The target is the RecA/RadA recombinase from Alphaproteobacteria.

Target sequence: MAKNFIQPGDTITVPAPADVVSGAVVLVGKLFGVANFDAKSGEDVEISTKGVFTLPKTSAQAWTVGAAVYWDATNSEVTTTSTSNTLIGHAVAAAANPSATGTVRLSI

Starting nanobody, numbered sequentially along its chain: EVQLVESGGGLVQPGGSLTLSCAASGFTFSPSVMAWYRQAPGKKRELVAGIVPSGRTDYMDSVKGRFTISRDNAKNSVYLQMNSLRAEDTAVYYCATYLRYDSPDRYIVVRHDLWGQGTLVTVSS

Predicted structure:
């Protein structure tokens, strides 16, 4: 174990900047996470930086398993369009065109 | 208090038109994704139309060319214009959103979707 190891990093605890519910997307700058439980503004909330989640997606966009997916900060949705968007992981299930959500394995 | 209130449902004959309205309050409207869903008896709730902050609209195939979603950010409202209505359009229609909060501390929170109570549309001879 490296001398500078602190924790695995799969989850991170941050002060909730607003009321959050379990499953909410929480971004701190480029750090993308999903809230593990409900928290009131100012309380600590644990966010998952790894795992498989159902997230809002660009609705008129079919996904295939393994597609790279990106967060579109303007439209608050996950998309396969990379331009101006941040890579957050890969699709682990197909999604129809149209569909409201997709299944994403978070990675970075 | 965060609320979505639908209105404009009713009984209409096939081929007729209705405009559904959804008034939003208690959250910052303009950066939020807005959508209309519907649920017919014995069926799963399905996405009908959506509109994103950039202005892109999306429709389920069976309503393309007949339904139009629009938003008015000044009035915190989203609309569904339904034309050429058919019996299969009979359903409870729900307004929905993915709420977004941008904190002063550079955090962005996108909550799960919030639903209204629904408005019934009946298309019958």
């Amino acid at each position: 174990m490296a001398k500078n190891f602190i924790q695995p990093g799969d989850t991170i605890t941050v002060p909730a900047p607003a009321d959050v519910v379990s499953g909410a997307v929480v971004l701190v700058g480029k750090l993308f996470g999903v809230a593990n439980f409900d928290a009131k503004s100012g309380e600590d909330v644990e966010i998952s930086t790894k795992g498989v989640f159902t997230l809002p997606k660009t609705s008129a966009q079919a996904w295939t398993v393994g597609a790279a997916v990106y967060w579109d900060a303007t439209n608050s949705e996950v998309t396969t369009t990379s331009t101006s968007n941040t890579l957050i992981g890969h699709a682990v299930a197909a999604a129809a065109n149209p569909s409201a959500t997709g299944t994403v394995r978070l990675s970075i | 208090e965060v609320q979505l209130v639908e209105s404009g449902g009713g009984l209409v004959q096939p081929g007729g038109s209705l405009t559904l309205s959804c008034a939003a309050s208690g959250f910052t409207f303009s950066p939020s994704v807005m959508a209309w869903y519907r649920q017919a008896p014995g069926k799963k709730r399905e996405l009908v139309a959506g509109i994103v902050p950039s202005g892109r609209t999306d429709y389920m195939d069976s309503v393309k060319g007949r339904f139009t979603i629009s938003r008015d950010n000044a009035k915190n409202s989203v609309y569904l214009q339904m034309n050429s209505l058919r019996a299969e359009d009979t359903a409870v229609y729900y307004c929905a959103t993915y709420l977004r909060y941008d904190s002063p501390d550079r955090y962005i929170v996108v909550r799960h979707d919030l639903w209204g109570q629904g408005t019934l549309v009946t298309v019958s001879s």

All structures and outcomes described here are computed predictions, and none comes from an experiment.

## Variant 1

Three replacements are made in the binder's CDR3: p.Tyr98Ile, p.Arg106Gly and p.His112Leu. Tyr98 rests against target Pro56, Arg106 grazes target Leu27, Val28 and Gly29, and His112 has no lasting contact.

The set is predicted to be strongly beneficial, and the variant becomes the reference, the design on which further replacements are made and judged. Ile98 and Leu112 both meet target Pro56, while Gly106 only brushes target Leu27. Binder Val110 gains packing against target Val25, and binder Arg100 loses its hydrogen bond to target Ser76. Better nonpolar cover of the proline ring may explain the gain, though no single replacement can be credited.

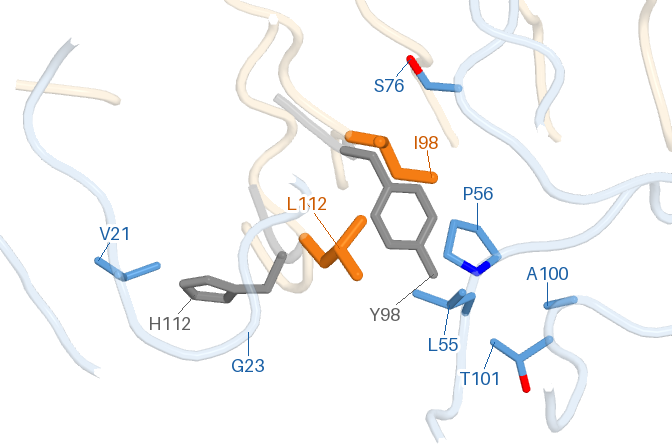
The p.Tyr98Ile and p.His112Leu sites near target Pro56, with old side chains gray, new ones orange and target residues blue. Dashes in these pictures mark polar contacts in a single prediction; the text counts only contacts that most of the models share.

## Variant 2

The replacement p.Ile108Thr alters a CDR3 residue that lies against target Leu27 and forms a backbone-to-backbone hydrogen bond with it.

It is predicted to be neutral and is not carried forward. Thr108 keeps both interactions, probably because threonine shares isoleucine's beta-branched shape, which suits an extended backbone.

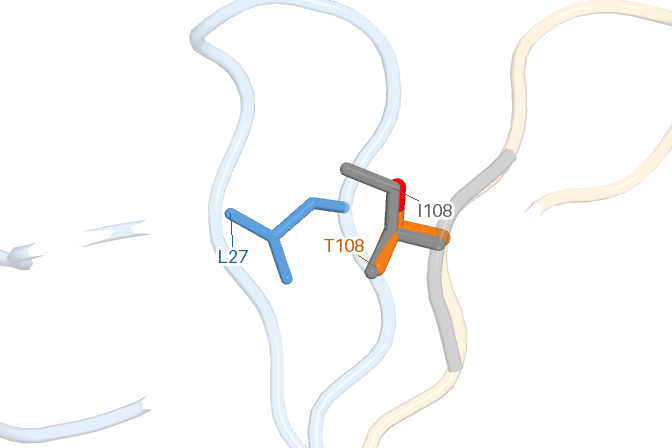
The p.Ile108Thr site beside target Leu27.

## Variant 3

This variant combines p.Pro53Ser and p.Arg56Ser in CDR2 with p.Tyr107Leu in CDR3. In the reference, Pro53 touches target Asn75, Arg56 forms a salt bridge with target Glu77, and Tyr107 covers target Val14, Pro17 and Val28.

It scores far below the reference. No reliable binding arrangement emerges, so the new contacts are unknown. Losing the salt bridge or proline's rigidity could contribute, but this comparison cannot separate the three replacements.

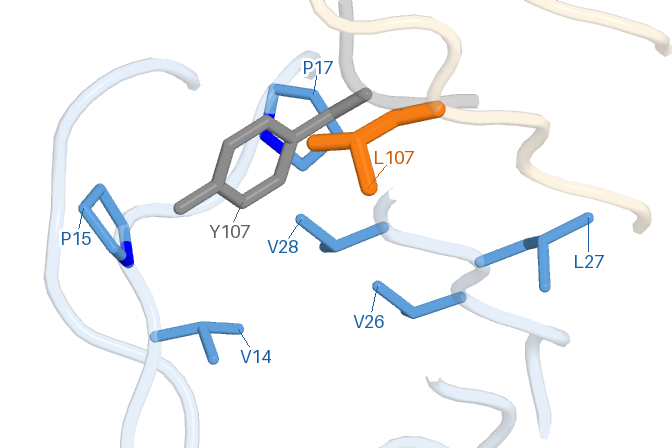
The p.Tyr107Leu site with target Val14, Pro17 and Val28.

## Variant 4

With p.Val109Phe, an aromatic ring replaces a small CDR3 side chain that sits against target Pro17 and Val20.

The change is predicted to be tolerated, with no clear gain, so valine stays. Phe109 keeps both partners and reaches target Val26, while binder Tyr107 picks up target Pro15. The surface seems to have room for the ring, but added contacts do not necessarily make a better design.

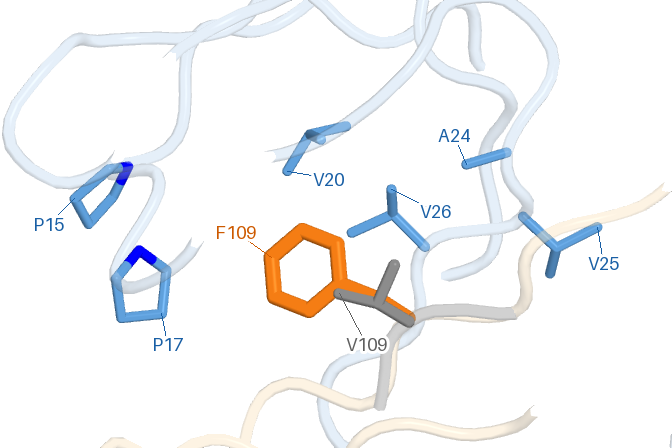
The p.Val109Phe site with target Pro17, Val20 and Val26.

## Variant 5

Here p.Arg56Lys, p.Asp58Ser and p.Leu112Tyr come together. Arg56 pairs with target Glu77, Asp58 in CDR2 touches target Ser59, and Leu112 leans on target Pro56.

The combination is predicted to be severely damaging, and the binder cannot be placed with confidence. Lysine keeps the positive charge but lacks arginine's broad hydrogen-bonding head, and tyrosine is bulkier than leucine. Either difference, or the loss of aspartate, could be responsible.

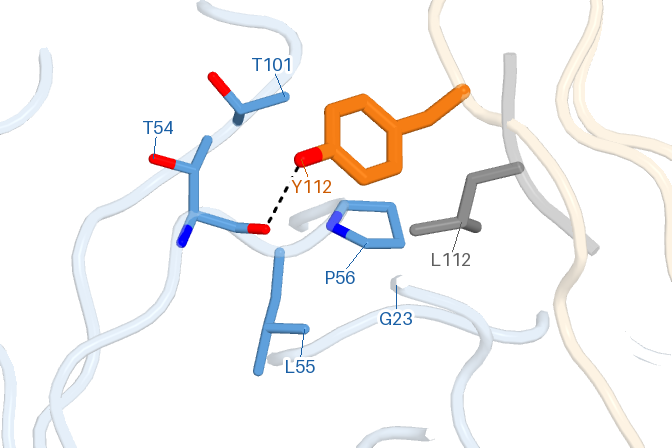
The p.Leu112Tyr site near target Thr54, Leu55 and Pro56.

## Variant 6

The replacements are p.Val52Thr, p.Ile108Val and p.Leu112Gln. Val52 in CDR2 contacts target Asn75, Ile108 pairs with target Leu27, and Leu112 contacts target Pro56.

Together they are predicted to be strongly deleterious. Val108 preserves the pairing, Thr52 adds a hydrogen bond to target Asn75, and Gln112 trades the proline contact for a bond to the backbone of target Thr54. Binder Asp58 and Arg100 also gain hydrogen bonds, while binder Pro53 loses its contact. The new bonds may not repay the cost of stripping water from polar groups and giving up nonpolar packing.

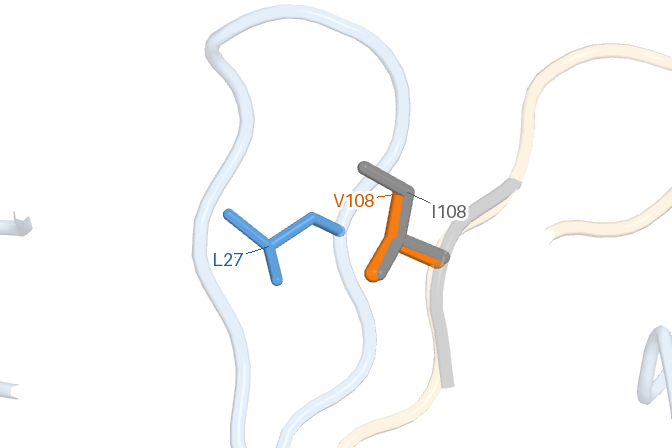
The p.Ile108Val site beside target Leu27.

## Variant 7

The single replacement p.Ile108Arg puts a long, charged side chain where isoleucine meets target Leu27 through both packing and a backbone bond.

The variant scores far below the reference and has no dependable modelled complex. Since threonine is tolerated here, mild polarity is unlikely to be the problem. Arginine's charge, length or lack of beta branching probably fits poorly beside the target leucine.

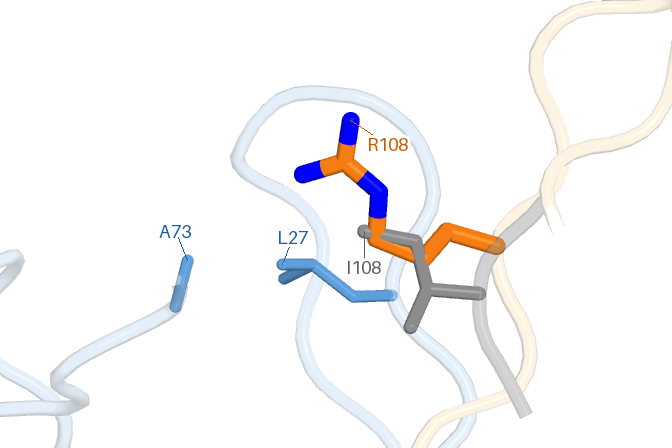
The p.Ile108Arg site with target Leu27 and Ala73.

## Variant 8

Now p.Val52Thr is made alone, exchanging a methyl group for a hydroxyl in a side chain that abuts target Asn75.

This is predicted to be highly damaging, and the binder's placement becomes uncertain. The two residues are nearly the same shape, so the position appears to need nonpolar character. This replacement could also account for much of the loss in variant 6.

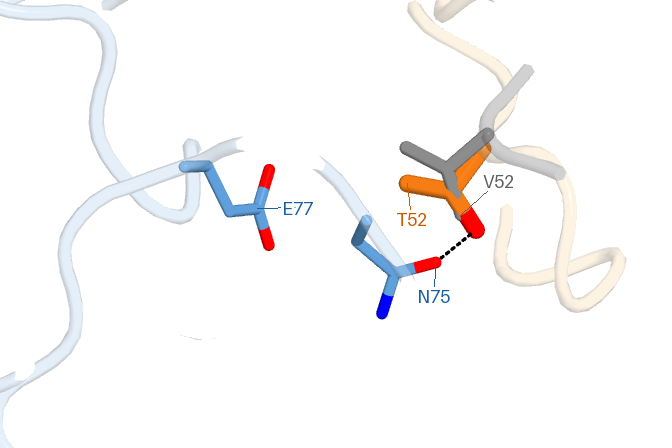
The p.Val52Thr site with target Asn75 and Glu77.

## Variant 9

Each CDR receives one replacement: p.Val33Asp, p.Ser54Thr and p.Leu112Val. Val33 skims target Asn75 and Ser76, Ser54 bonds to target Asn75 through its backbone and side chain, and Leu112 meets target Pro56.

The result scores far below the reference, with no trustworthy structure to explain it. Possible causes include a charge in a sheltered spot, crowding around target Asn75, and a shorter reach toward the proline.

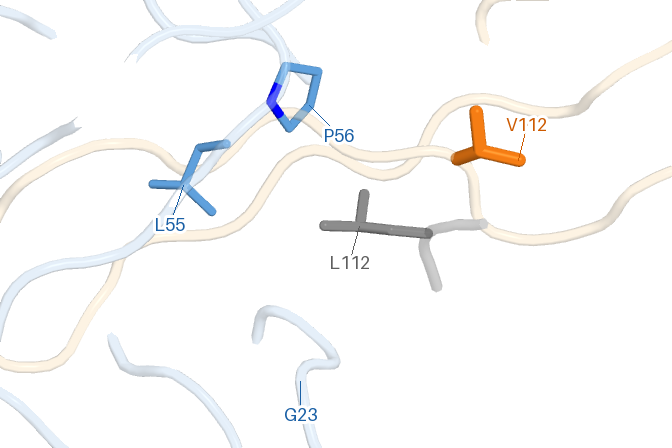
The p.Leu112Val site near target Gly23, Leu55 and Pro56, with the variant overlaid on the reference pose.

## Variant 10

This variant carries p.Ser54Asp, p.Tyr107Phe and p.Val109Tyr. Ser54 hydrogen-bonds to target Asn75, while Tyr107 and Val109 share the nonpolar patch around target Pro17.

The prediction is strongly deleterious, and no clear binding mode is found. Variant 4 shows that a ring can fit at binder position 109, which makes disruption of the Ser54 bonds a plausible cause. Effects of the two aromatic replacements cannot be excluded.

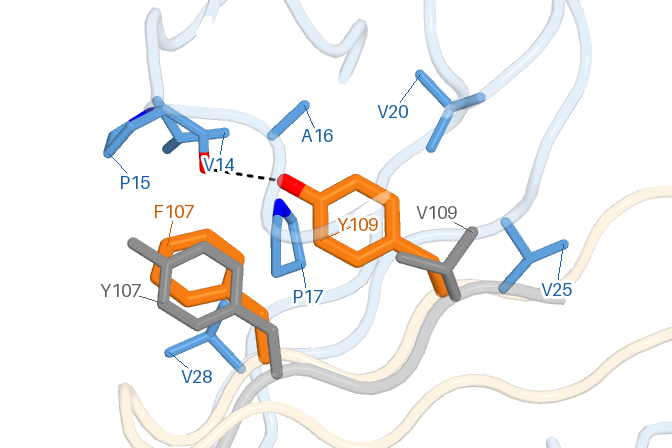
The p.Tyr107Phe and p.Val109Tyr sites with target Val14, Pro17, Val20 and Val28.

## Variant 11

The replacement p.Tyr107Leu is made by itself, at the residue covering target Val14, Pro17 and Val28.

It is predicted to be advantageous, and this variant becomes the reference. Leu107 touches the same target residues, so the contacts alone do not explain the gain. An aliphatic side chain may simply fit this nonpolar patch more comfortably. The loss in variant 3 now points toward its CDR2 replacements.

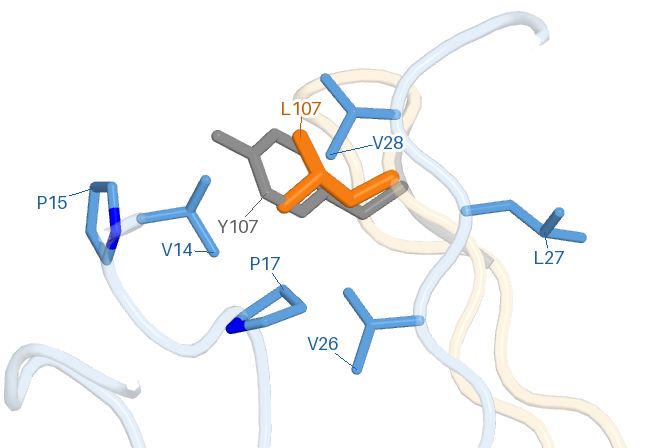
The p.Tyr107Leu site facing target Val14, Pro17 and Val28.

## Variant 12

In CDR1, p.Val33Asn introduces an amide where valine makes only glancing contact with target Asn75 and Ser76.

The variant scores far below the reference. Yet Asn33 bonds to the backbone of target Asn75, and binder Val110 and Arg111 gain packing against target Ser76 and Val21, respectively. These contacts do not account for the loss. Valine may support the shape of the binder's loops, which would also fit the result with aspartate in variant 9.

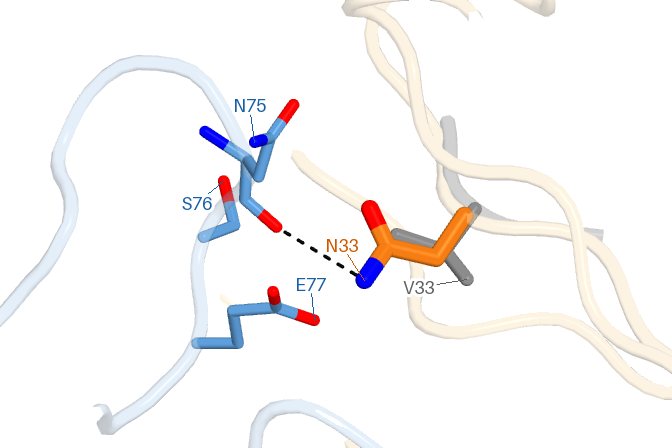
The p.Val33Asn site with target Asn75, Ser76 and Glu77.

## Variant 13

The replacements p.Pro53Asn, p.Asp58Ala and p.Arg111Pro span CDR2 and CDR3. Pro53 contacts target Asn75, Asp58 contacts target Ser59, and Arg111 lightly touches target Val21 and Ala24.

They are predicted to be severely damaging as a group. The binder moves, with Asn53 bonding to the backbone of target Thr74, Ala58 meeting target Ala60, and Pro111 resting on target Gly23 and Ala24. Binder Leu107 loses target Pro17 and Val28. Removing one proline and adding another may reshape the loops enough to pull them off this patch.

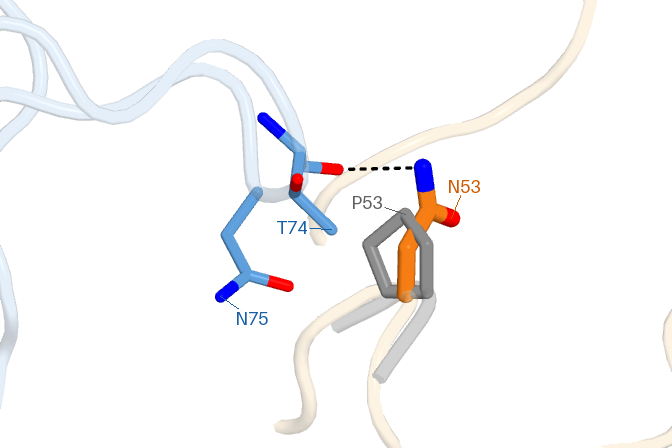
The p.Pro53Asn site with target Thr74 and Asn75.

## Variant 14

This variant joins p.Asp58Asn, p.Arg100Tyr and p.Leu107Ala. Asp58 touches target Ser59, Arg100 in CDR3 bonds to the backbone of target Ala73, and Leu107 covers target Val14, Pro17 and Val28.

It scores far below the reference, and its contacts cannot be read reliably. Alanine probably leaves the nonpolar patch underfilled, and tyrosine may be unable to reproduce arginine's bond, but the individual effects are unresolved.

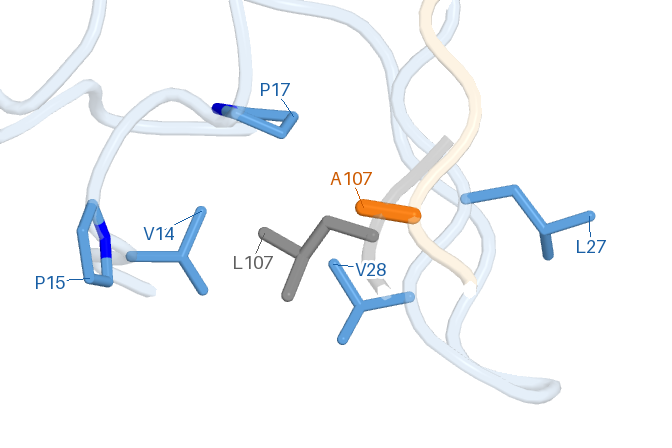
The p.Leu107Ala site with target Val14, Pro17 and Val28.

## Variant 15

Three nearby CDR3 residues change through p.Asp105Met, p.Leu107Ile and p.Ile108Val. Asp105 has no stable partner, Leu107 lies on target Val14, Pro17 and Val28, and Ile108 pairs with target Leu27.

The set is predicted to be beneficial and is carried into the reference. The binder shifts, and this stretch of CDR3 slips by one residue. Ile107 takes over the backbone pairing with target Leu27, while Val108 displaces binder Val109 from target Pro17 and Val20 and also reaches target Ala18. Met105 settles against target Pro17, whose backbone bonds to binder Ser103, and binder Arg100 regains its bond to target Ser76. The gain may come from the whole rearrangement more than from any one side chain.

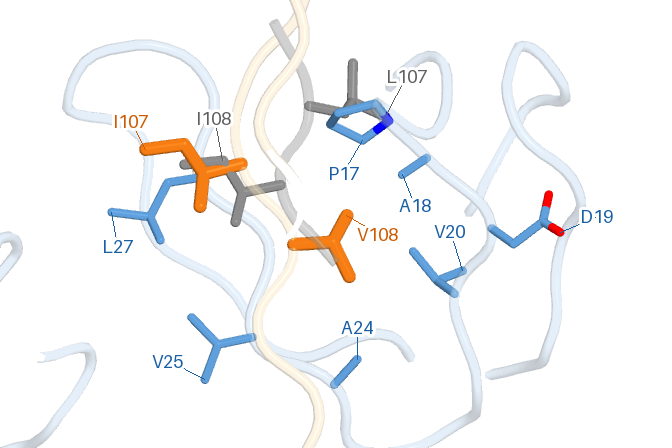
The p.Ile108Val and p.Leu107Ile sites near target Pro17, Val20 and Leu27, with the parent binder overlaid on the variant's pose.

## Variant 16

Here the replacements are p.Pro53Val, p.Met105Asp and p.Val108Thr. Pro53 meets target Asn75, Met105 meets target Pro17, and Val108 sits among target Pro17, Ala18 and Val20.

The variant scores below the reference. Val53 only grazes target Thr74 and Asn75, and Asp105 finds no steady partner. The binder shifts again, with Thr108 taking the backbone bond to target Leu27 from binder Ile107, and new CDR1 contacts do not make up the difference. Nonpolar residues at binder positions 105 and 108 may help hold the reference alignment, although the lost proline could also matter.

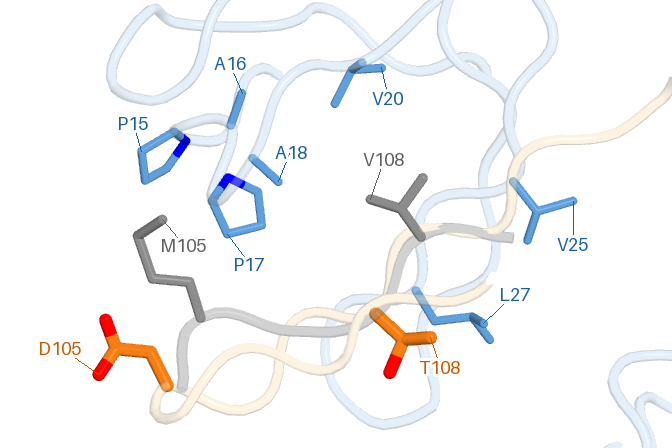
The p.Val108Thr and p.Met105Asp sites with target Pro17, Val20 and Leu27.

## Variant 17

The replacement p.Asp58Tyr changes a CDR2 residue that now hydrogen-bonds to target Ser59 and lies against target Ala60.

It is predicted to be strongly deleterious. Tyr58 rests on target Ser59 but keeps neither the hydrogen bond nor the alanine contact. A short hydrogen-bond acceptor seems to suit this target loop better than a large ring.

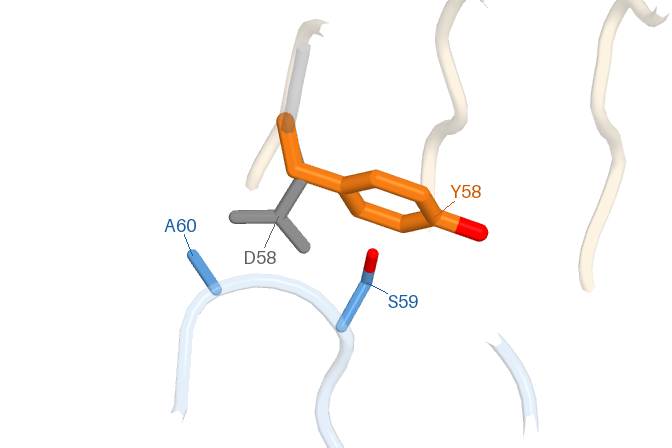
The p.Asp58Tyr site with target Ser59 and Ala60.

## Variant 18

With p.Val108Phe, a ring replaces the valine that contacts target Pro17, Ala18 and Val20.

This variant scores far below the reference. Phe108 touches target Pro17 and Val26, and some contacts form elsewhere, but binder Ser103 and Arg100 lose their respective bonds to target Pro17 and Ser76. Phenylalanine is tolerated on this patch in variant 4, so the realigned loop probably has less room for bulk.

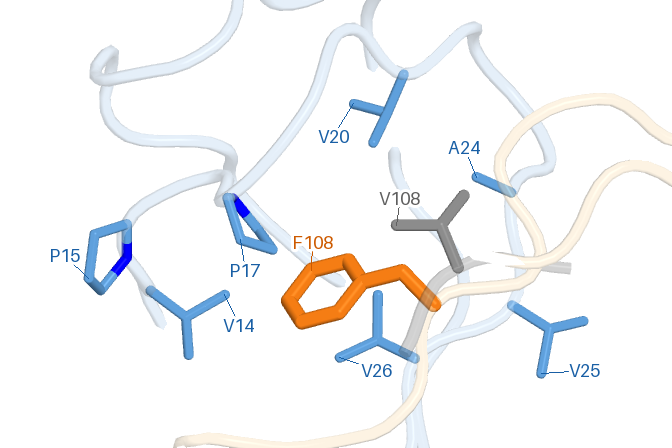
The p.Val108Phe site with target Pro17, Val20 and Val26.

## What the predictions favor

The best design is variant 15, which scores far above the start and has a confidently predicted interface. Relative to the start, it carries p.Tyr98Ile, p.Asp105Met, p.Arg106Gly, p.Tyr107Ile, p.Ile108Val and p.His112Leu.

Final sequence: EVQLVESGGGLVQPGGSLTLSCAASGFTFSPSVMAWYRQAPGKKRELVAGIVPSGRTDYMDSVKGRFTISRDNAKNSVYLQMNSLRAEDTAVYYCATILRYDSPMGIVVVRLDLWGQGTLVTVSS

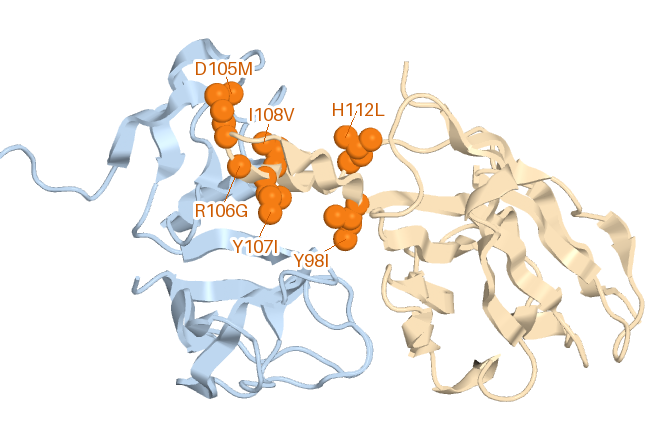
The whole final complex, with the target pale blue, the binder pale orange and side chains that differ from the start as orange spheres.

The predictions favor a CDR3 that runs along a target strand and presents aliphatic side chains. Binder Ile107 and Val109 pair with the backbones of target Leu27 and Val25, binder Met105 and a compact Val108 cover the patch around target Pro17, and binder Ile98 meets target Pro56.

Around target Asn75, they favor keeping the binder's nonpolar Val33 and Val52, with less direct evidence for its rigid Pro53 and hydrogen-bonding Ser54. Polar links complete the modelled interface: binder Arg56 to target Glu77, binder Asp58 to target Ser59, and binder Arg100 to target Ala73 and Ser76.

They disfavor polar replacements at binder positions 33 and 52, arginine facing target Leu27, and large rings at binder positions 58 and 108 in the final alignment. An extra hydrogen bond or contact is not enough reason to give up a side chain that already fits.